Side-chain replacements in a minibinder against a DUF4783 protein

The target is a DUF4783 domain-containing protein from Cytophagales.

Target sequence: MLKFFYVLLPVSLLLCAQQATAQTPPPVLQAFSSAFGKGDTAGLNSLLHEEVELVERGKSGTYQRQVVAGKLADFFRANPPAGFQLRHQGSSADGQLYAIGQLTTQSGSSVKVLIRARALPGNQYKIIKLDLL

Starting binder sequence: SERERLEEIKRELRRLVEGGKAREARRFLKRNAEEMKEVIIMFFKLHNIDGSDEESREKYFDSLSDEEFLQVMRDILRVMKAYLQQ

The two are predicted to dock like this:
């Protein structure tokens, strides 16, 4: 049942193509891009939901926010950032936001990052999943 | 190179999708699934759909109507664009 609901979401996004020419990312994704590109784990912690699913090269777990911030600090120590750019974004039928971005490291390598965020009461979005590819 | 091959795949898939050629696009996807694997898995992750193995991914696509399939392919083309950007 839910699978068919998710399939219809891409259709709705195509019908709303009028939004494509001036794609300003939602505030949560703008803040994420800025903080992630600087390795700002304190800024990232404020964007995280209380529990976040973190996937690192296929190794998955769900952790409290502060644990994820610590894991991100370790990641930035091993991969010093030079910048981050959003490449694709959208929303699902349940109102969750998703994005694909790319981290450029100071060594010149790149890491693709998948992001999902969910709306909380008061129109505040928090990140519920990160996949570091 | 992988990049050049994926650009060719994207171009041909777009042509089939814009032409409304769902059956041809399904055959094209199956023929190119291995080369498109990372893009397809990325699509499944973004939409929170179970795509952990090839059988699961094939079942998902087979469950779609032709209209739904073509619209999913339009989204996959956008994911391919993001995947190919440097």
């Amino acid at each position: 049942m839910l699978k068919f609901f998710y399939v219809l979401l891409p259709v709705s996004l195509l019908l709303c193509a009028q939004q494509a020419t001036a794609q300003t990312p939602p505030p949560v994704l703008q803040a994420f891009s800025s903080a992630f590109g600087k390795g700002d784990t304190a800024g990232l912690n404020s964007l995280l939901h209380e529990e976040v699913e973190l996937v690192e090269r296929g190794k998955s777990g769900t952790y409290q926010r502060q644990v994820v911030a610590g894991k991100l600090a370790d990641f930035f120590r091993a991969n010093p950032p030079a910048g981050f750019q959003l490449r694709h974004q959208g929303s699902s039928a349940d109102g969750q936001l998703y994005a694909i971005g790319q981290l450029t490291t100071q060594s010149g390598s790149s890491v693709k990052v998948l992001i999902r965020a969910r709306a909380l009461p008061g129109n505040q979005y928090k990140i519920i999943k990160l996949d570091l590819l | 190179s992988e990049r050049e091959r994926l650009e060719e795949i994207k171009r041909e898939l777009r042509r089939l999708v814009e032409g409304g050629k769902a059956r041809e696009a399904r055959r094209f996807l199956k023929r190119n699934a291995e080369e498109m694997k990372e893009v397809i898995i990325m699509f499944f992750k973004l939409h929170n759909i179970d795509g952990s193995d090839e059988e699961s991914r094939e079942k998902y696509f087979d469950s779609l109507s032709d209209e739904e399939f073509l619209q999913v392919m339009r989204d996959i083309l956008r994911v391919m664009k993001a995947y190919l950007q440097q």

All structures and outcomes described here are computed predictions, and none has been checked by experiment.

The first mutant, R78K, alters Arg78 in helix 4 of the binder, which rests against the target's His88. Applied to the starting design, it yields a tighter predicted binder and is kept. Lys78 still meets His88, although binder Leu46 loses a backbone hydrogen bond to target Arg116. Lysine retains the positive charge with a smaller end group, but the contacts do not explain the gain.

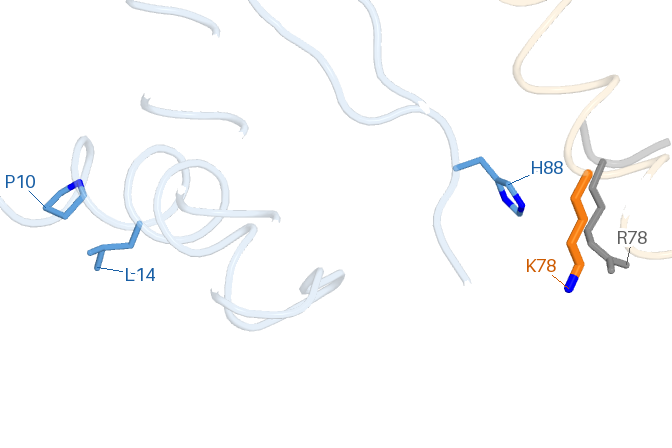
R78K, with the old side chain in gray, the new one in orange, and target Pro10, Leu14 and His88 in blue. The close-ups each come from a single predicted structure, whose polar contacts are dashed; the text counts only contacts that most of the models share.

V79I adds one carbon to the neighboring Val79, which touches Ile100 on a target strand. Its predicted effect on binding, judged against the best design so far, is an improvement, and it joins R78K. Ile79 has the same partner, so the likely benefit is a closer hydrophobic fit from a longer side chain that is still branched at the beta carbon.

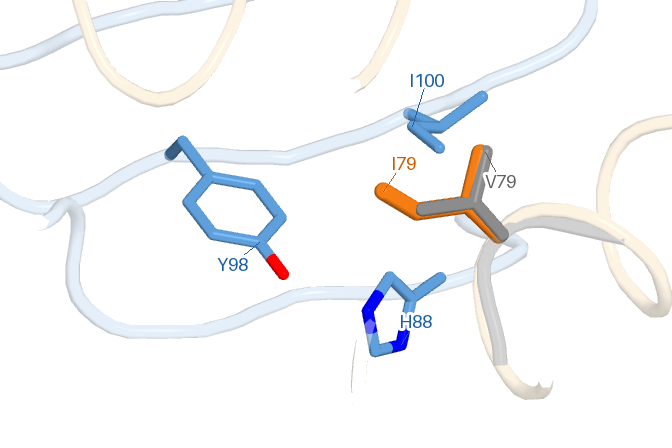
V79I with target His88, Tyr98 and Ile100.

I79L exchanges this isoleucine, seated against target Ile100, for its isomer. The mutant is expected to fall far short of the best design so far, and Ile79 stays. Leu79 only grazes target His88, Tyr98 and Ile100, while binder Ala82 trades its contact with Ile100 for one with His88. Since the two isomers are alike in size and hydrophobicity, the position of the branch probably decides the fit.

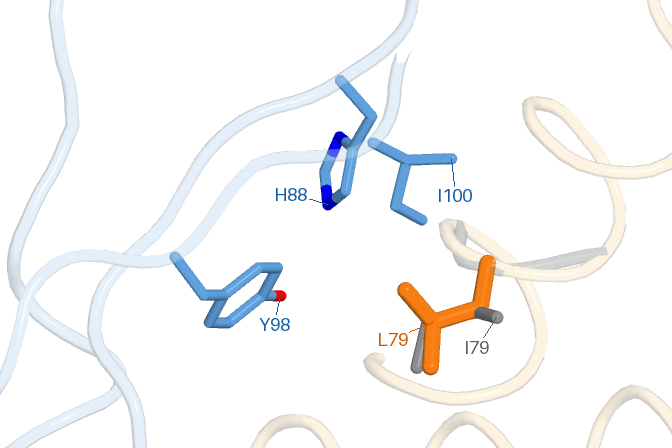
I79L with target His88, Tyr98 and Ile100, the old binder superimposed on the new pose.

A82V enlarges Ala82, a turn further along helix 4, which lies against target Arg87 and Ile100. With this replacement the binder is predicted to grip the target much less well, so alanine is retained. Val82 reaches the same partners, but binder Gln85 no longer leans on Arg87. The space may suit only a methyl group, and valine is also less favorable in a helix.

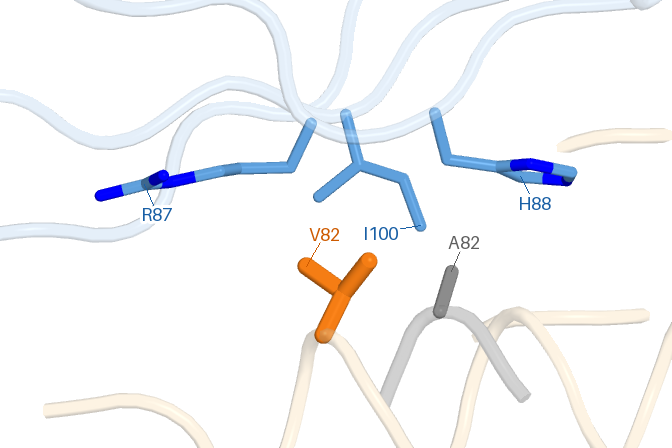
A82V beside target Arg87, His88 and Ile100.

In binder helix 2, M42E replaces a methionine that contacts target Ile100 and Leu114. It sharply reduces predicted binding and is discarded. The mutant cannot be placed reliably on the target, so its contacts are unknown. A likely cause is the cost of drawing a carboxylate out of water and setting it against hydrocarbon side chains.

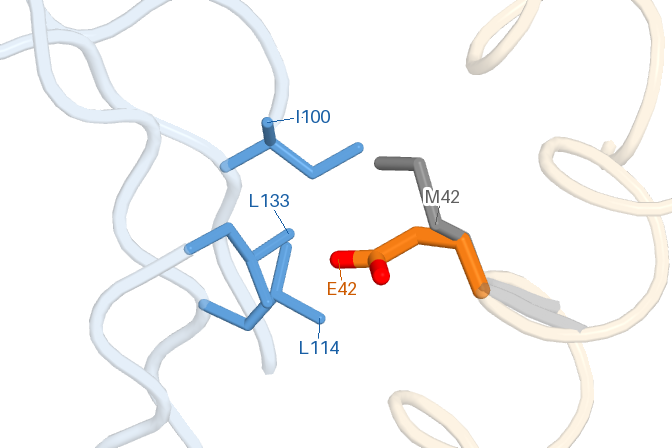
M42E superimposed on the earlier design's pose, with target Ile100, Leu114 and Leu133.

M42W puts tryptophan in place of the same methionine, over target Ile100 and Leu114. The modelled interaction benefits greatly, and the replacement is carried forward with R78K/V79I. Trp42 keeps both partners and also reaches target Lys112 and Leu133, suggesting that its broad ring covers more of a largely nonpolar patch. Elsewhere, binder Asn48 gains a hydrogen bond to target Arg116, and binder Ala82 and Gln85 gain backbone hydrogen bonds to Lys112. These gains apparently outweigh the contacts lost between binder Lys45 and Leu114 and between Ala82 and target Arg87.

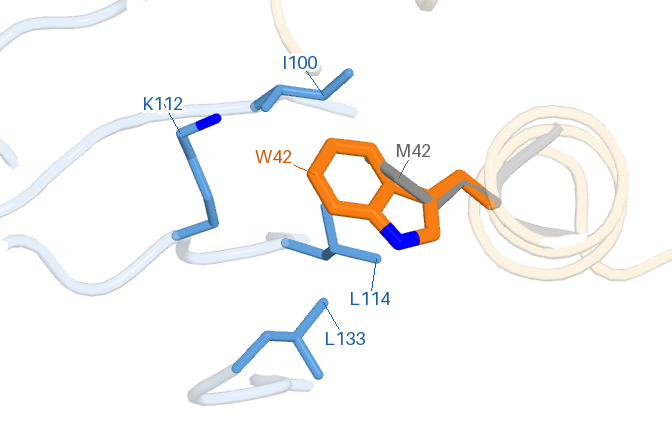
M42W with target Ile100, Lys112, Leu114 and Leu133, the old binder superimposed on the new pose.

S63N changes Ser63 in binder helix 3, which has no lasting contact with the target. It yields a binder predicted to be equivalent to the best design so far, and is not adopted. Asn63 finds no partner either, which probably explains why this exchange of small polar residues matters little.

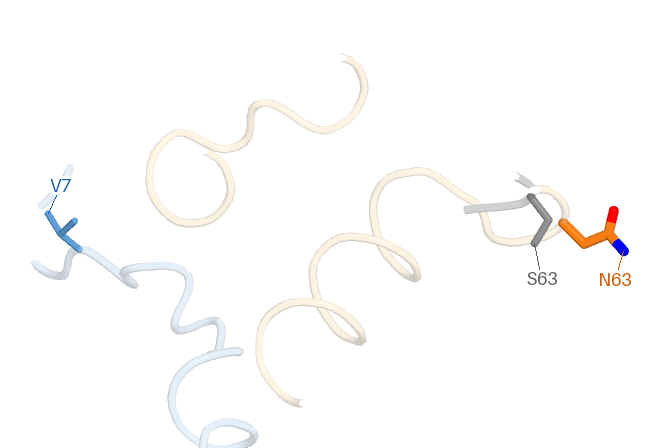
S63N with target Val7.

Q85E alters Gln85 in the binder's terminal loop, which lies along target Arg87 and makes a backbone hydrogen bond to target Lys112. The computed effect on binding is neutral, and Gln85 remains. Glu85 preserves both interactions and adds a salt bridge to Arg87. The attraction may do no more than repay the cost of partly removing water from the two charges.

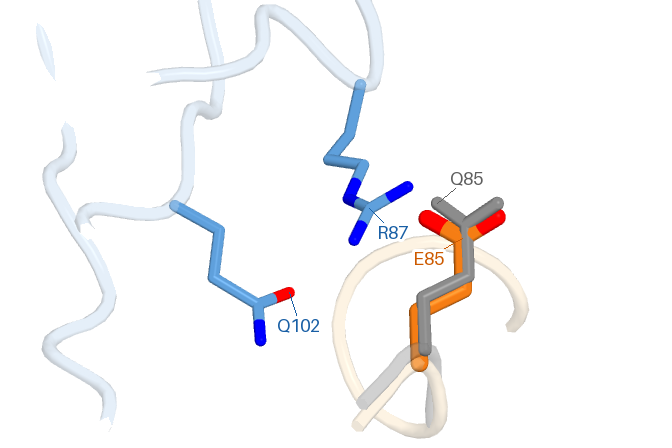
Q85E with target Arg87 and Gln102.

R74Y replaces Arg74, a helix 4 residue with no regular partner on the target. The mutant is expected to roughly equal the best design so far and is set aside. Tyr74 also fails to engage the target, so its ring presumably has nothing to contribute there.

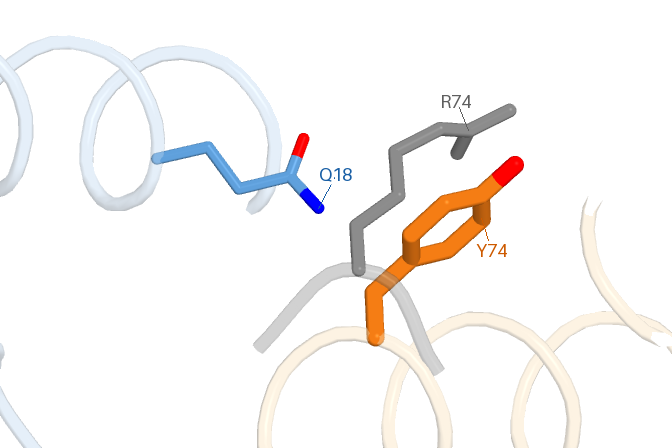
R74Y with target Gln18.

R74M substitutes a flexible, nonpolar side chain for the same unengaged arginine. With it, the binder's predicted grip is about the same, and Arg74 again stays. Met74 merely brushes target Leu15. Charged, aromatic and aliphatic residues fare alike here, suggesting that the position lies outside the working interface.

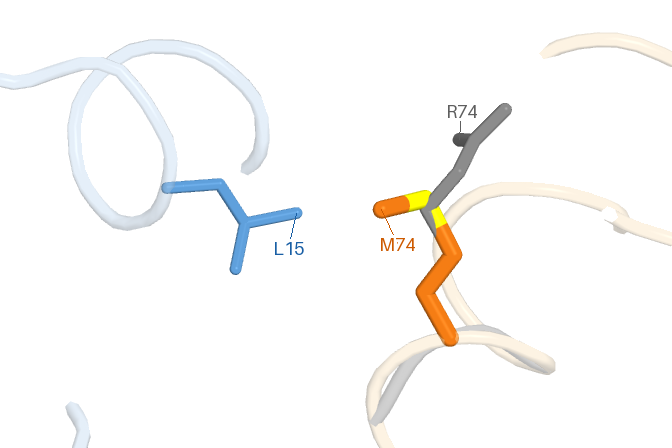
R74M with target Leu15, the old binder superimposed on the new pose.

L46N changes Leu46 in binder helix 2, which nestles among target Tyr98, Ile100 and Leu114. The replacement greatly reduces computed binding and is rejected. No dependable arrangement of the complex emerges. Asparagine resembles leucine in outline, but its polar amide is probably a poor match for these hydrophobic neighbors.

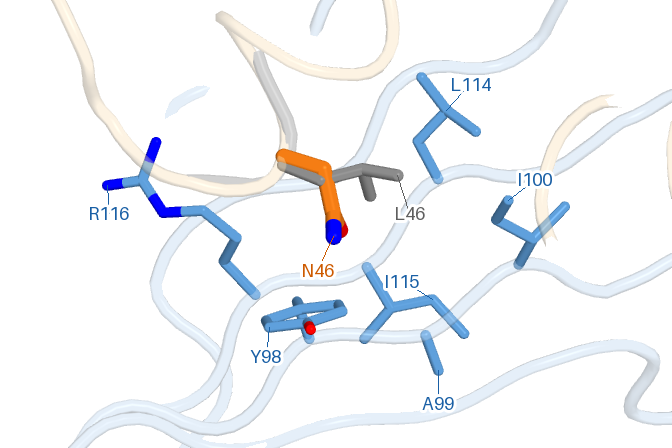
L46N superimposed on the earlier design's pose, with target Tyr98, Ala99, Ile100, Leu114, Ile115 and Arg116.

K45Y replaces the adjacent binder residue, Lys45, which forms a salt bridge with target Asp131. The predicted interaction suffers badly, so lysine is kept. The mutant's position on the target is uncertain. Loss of the charge pair is a plausible cause, although this mutant alone cannot separate it from the difficulty of accommodating a rigid ring.

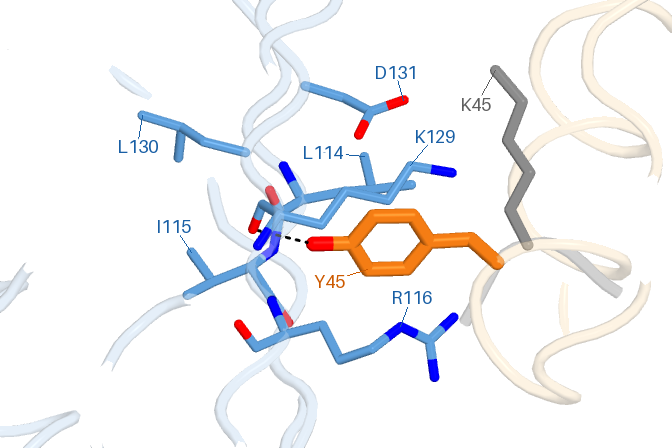
K45Y with target Leu114, Ile115, Arg116, Lys129, Leu130 and Asp131.

W42V puts valine in place of binder Trp42, which spans target Ile100, Lys112, Leu114 and Leu133. It yields a much looser predicted binder and is dropped. Val42 reaches only Leu114. Some contacts form elsewhere, but binder Ala82 leaves Ile100, and the hydrogen bonds from binder Asn48 to target Arg116 and from binder Asp75 to target His88 disappear. Hydrophobicity alone seems insufficient without the size to cover the patch.

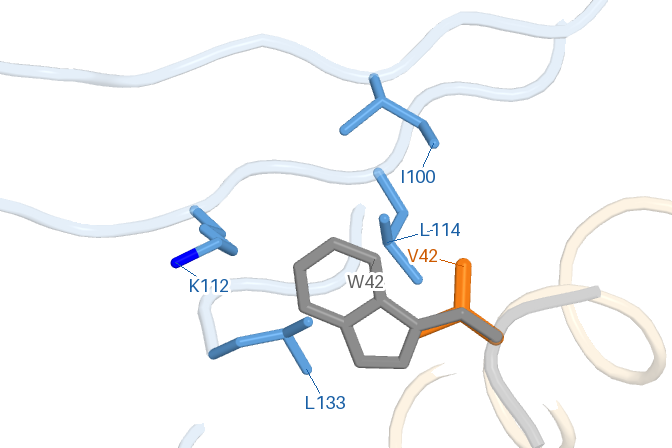
W42V with target Ile100, Lys112, Leu114 and Leu133.

W42Y presents a different aromatic ring to the target residues beneath Trp42. The predicted effect is a reduction in binding, milder than with valine, and tryptophan stays. Tyr42 touches the same partners, but binder Ala82 loses its backbone hydrogen bond to target Lys112 while regaining contact with target Arg87. Binder Lys45 returns to target Leu114 and also comes near the like charge of target Lys129. The smaller, more polar ring may cover the patch less fully and seat the binder a little differently.

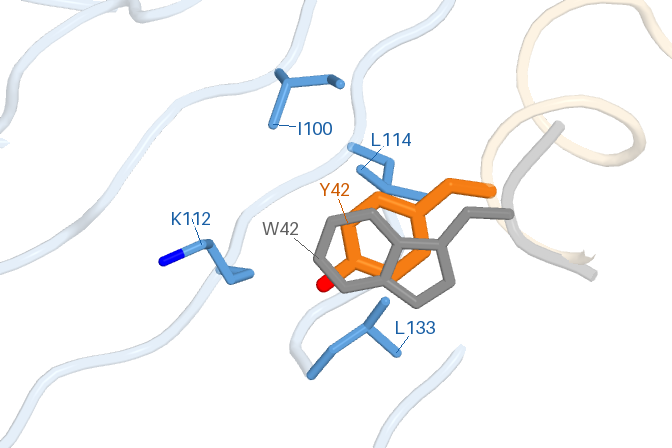
W42Y with target Ile100, Lys112, Leu114 and Leu133.

Q71E introduces a negative charge at Gln71 in helix 4, which has no persistent target contact in the best design so far. The mutant is expected to match that design in binding and is not carried forward. Glu71 is likewise unpaired, so the charge probably has little to attract or repel across the interface.

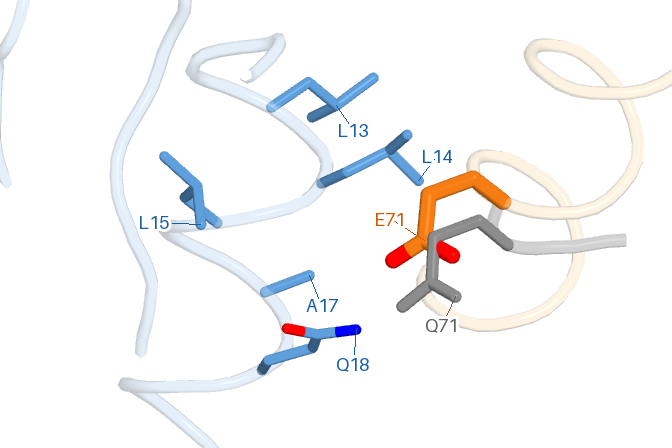
Q71E with target Leu13, Leu14, Leu15, Ala17 and Gln18.

L46Q returns to binder Leu46 and its contacts with target Tyr98, Ile100 and Leu114. With glutamine, the binder is predicted to hold the target far more weakly, and leucine is retained. As with asparagine, the binding geometry is left unresolved. That amides of two lengths fare similarly points to polarity as the likely problem.

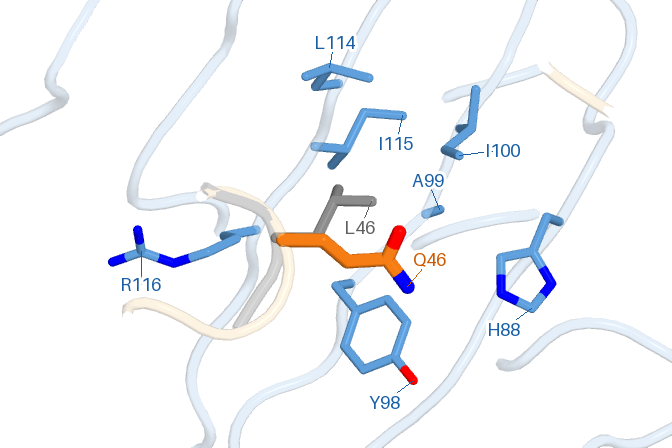
L46Q superimposed on the earlier design's pose, with target His88, Tyr98, Ala99, Ile100, Leu114, Ile115 and Arg116.

D75Y replaces Asp75 in binder helix 4, a hydrogen-bond partner of target His88. It lowers predicted binding and is not kept. Tyr75 loses that bond and only skims target Ser91 and Tyr98. Such glancing contact seems a poor exchange for a short, well-placed polar interaction.

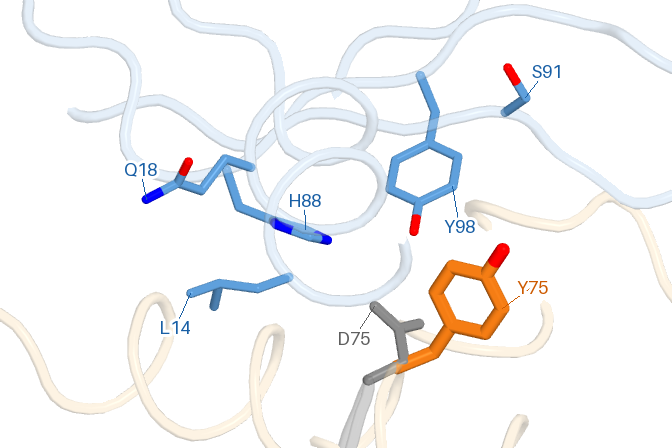
D75Y with target Leu14, Gln18, His88, Ser91 and Tyr98.

Y83W enlarges Tyr83, near the end of binder helix 4, which has a backbone hydrogen bond to target Lys112. The modelled interaction suffers greatly, and tyrosine stays. Trp83 keeps the bond, but the binder shifts on the target. The bulkier ring may force this movement, though the residue's own contacts do not account for the loss.

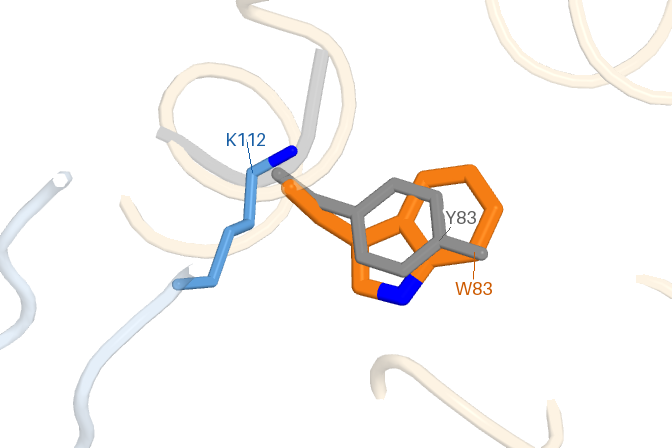
Y83W beside target Lys112.

The best design overall is M42W/R78K/V79I. It has a confidently modelled interface and is predicted to bind far better than the starting design.

Final binder sequence: SERERLEEIKRELRRLVEGGKAREARRFLKRNAEEMKEVIIWFFKLHNIDGSDEESREKYFDSLSDEEFLQVMRDILKIMKAYLQQ

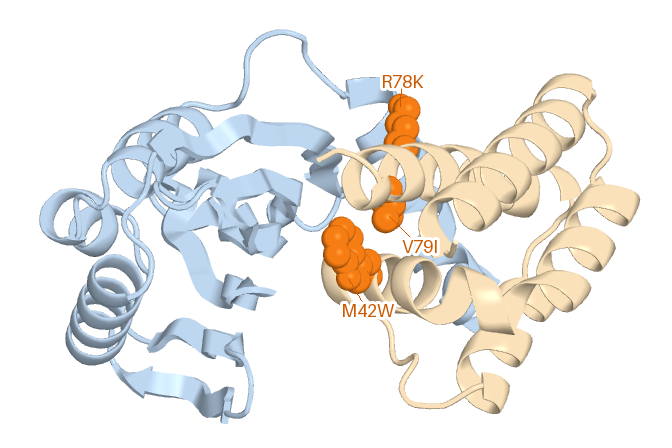
The whole final complex, with the target in pale blue, the binder in pale orange and the side chains changed by M42W/R78K/V79I as orange spheres.

The predictions favor a binder whose helices 2 and 4 cover the hydrophobic strand surface formed by target Tyr98, Ile100, Leu114 and Leu133. Binder position 42 does best with the broad ring of tryptophan, and position 46 with nonpolar leucine. Against target Ile100, shape appears to matter closely, with isoleucine preferred at binder position 79 and the small alanine at 82.

Around this core, the favored design pairs binder Lys45 with target Asp131 and sets binder Asp75 and Lys78 against target His88. Binder His47 and Asn48 form hydrogen bonds to target Tyr98 and Arg116, respectively, while the binder's C-terminal residues make backbone hydrogen bonds with target Lys112 and Arg87. The replacements tried at binder positions 63, 71, 74 and 85 make little predicted difference. The predictions argue against glutamate, valine and, less strongly, tyrosine at 42, polar amides at 46, tyrosine in place of the charged residues at 45 and 75, leucine at 79, and added bulk at 82 or 83.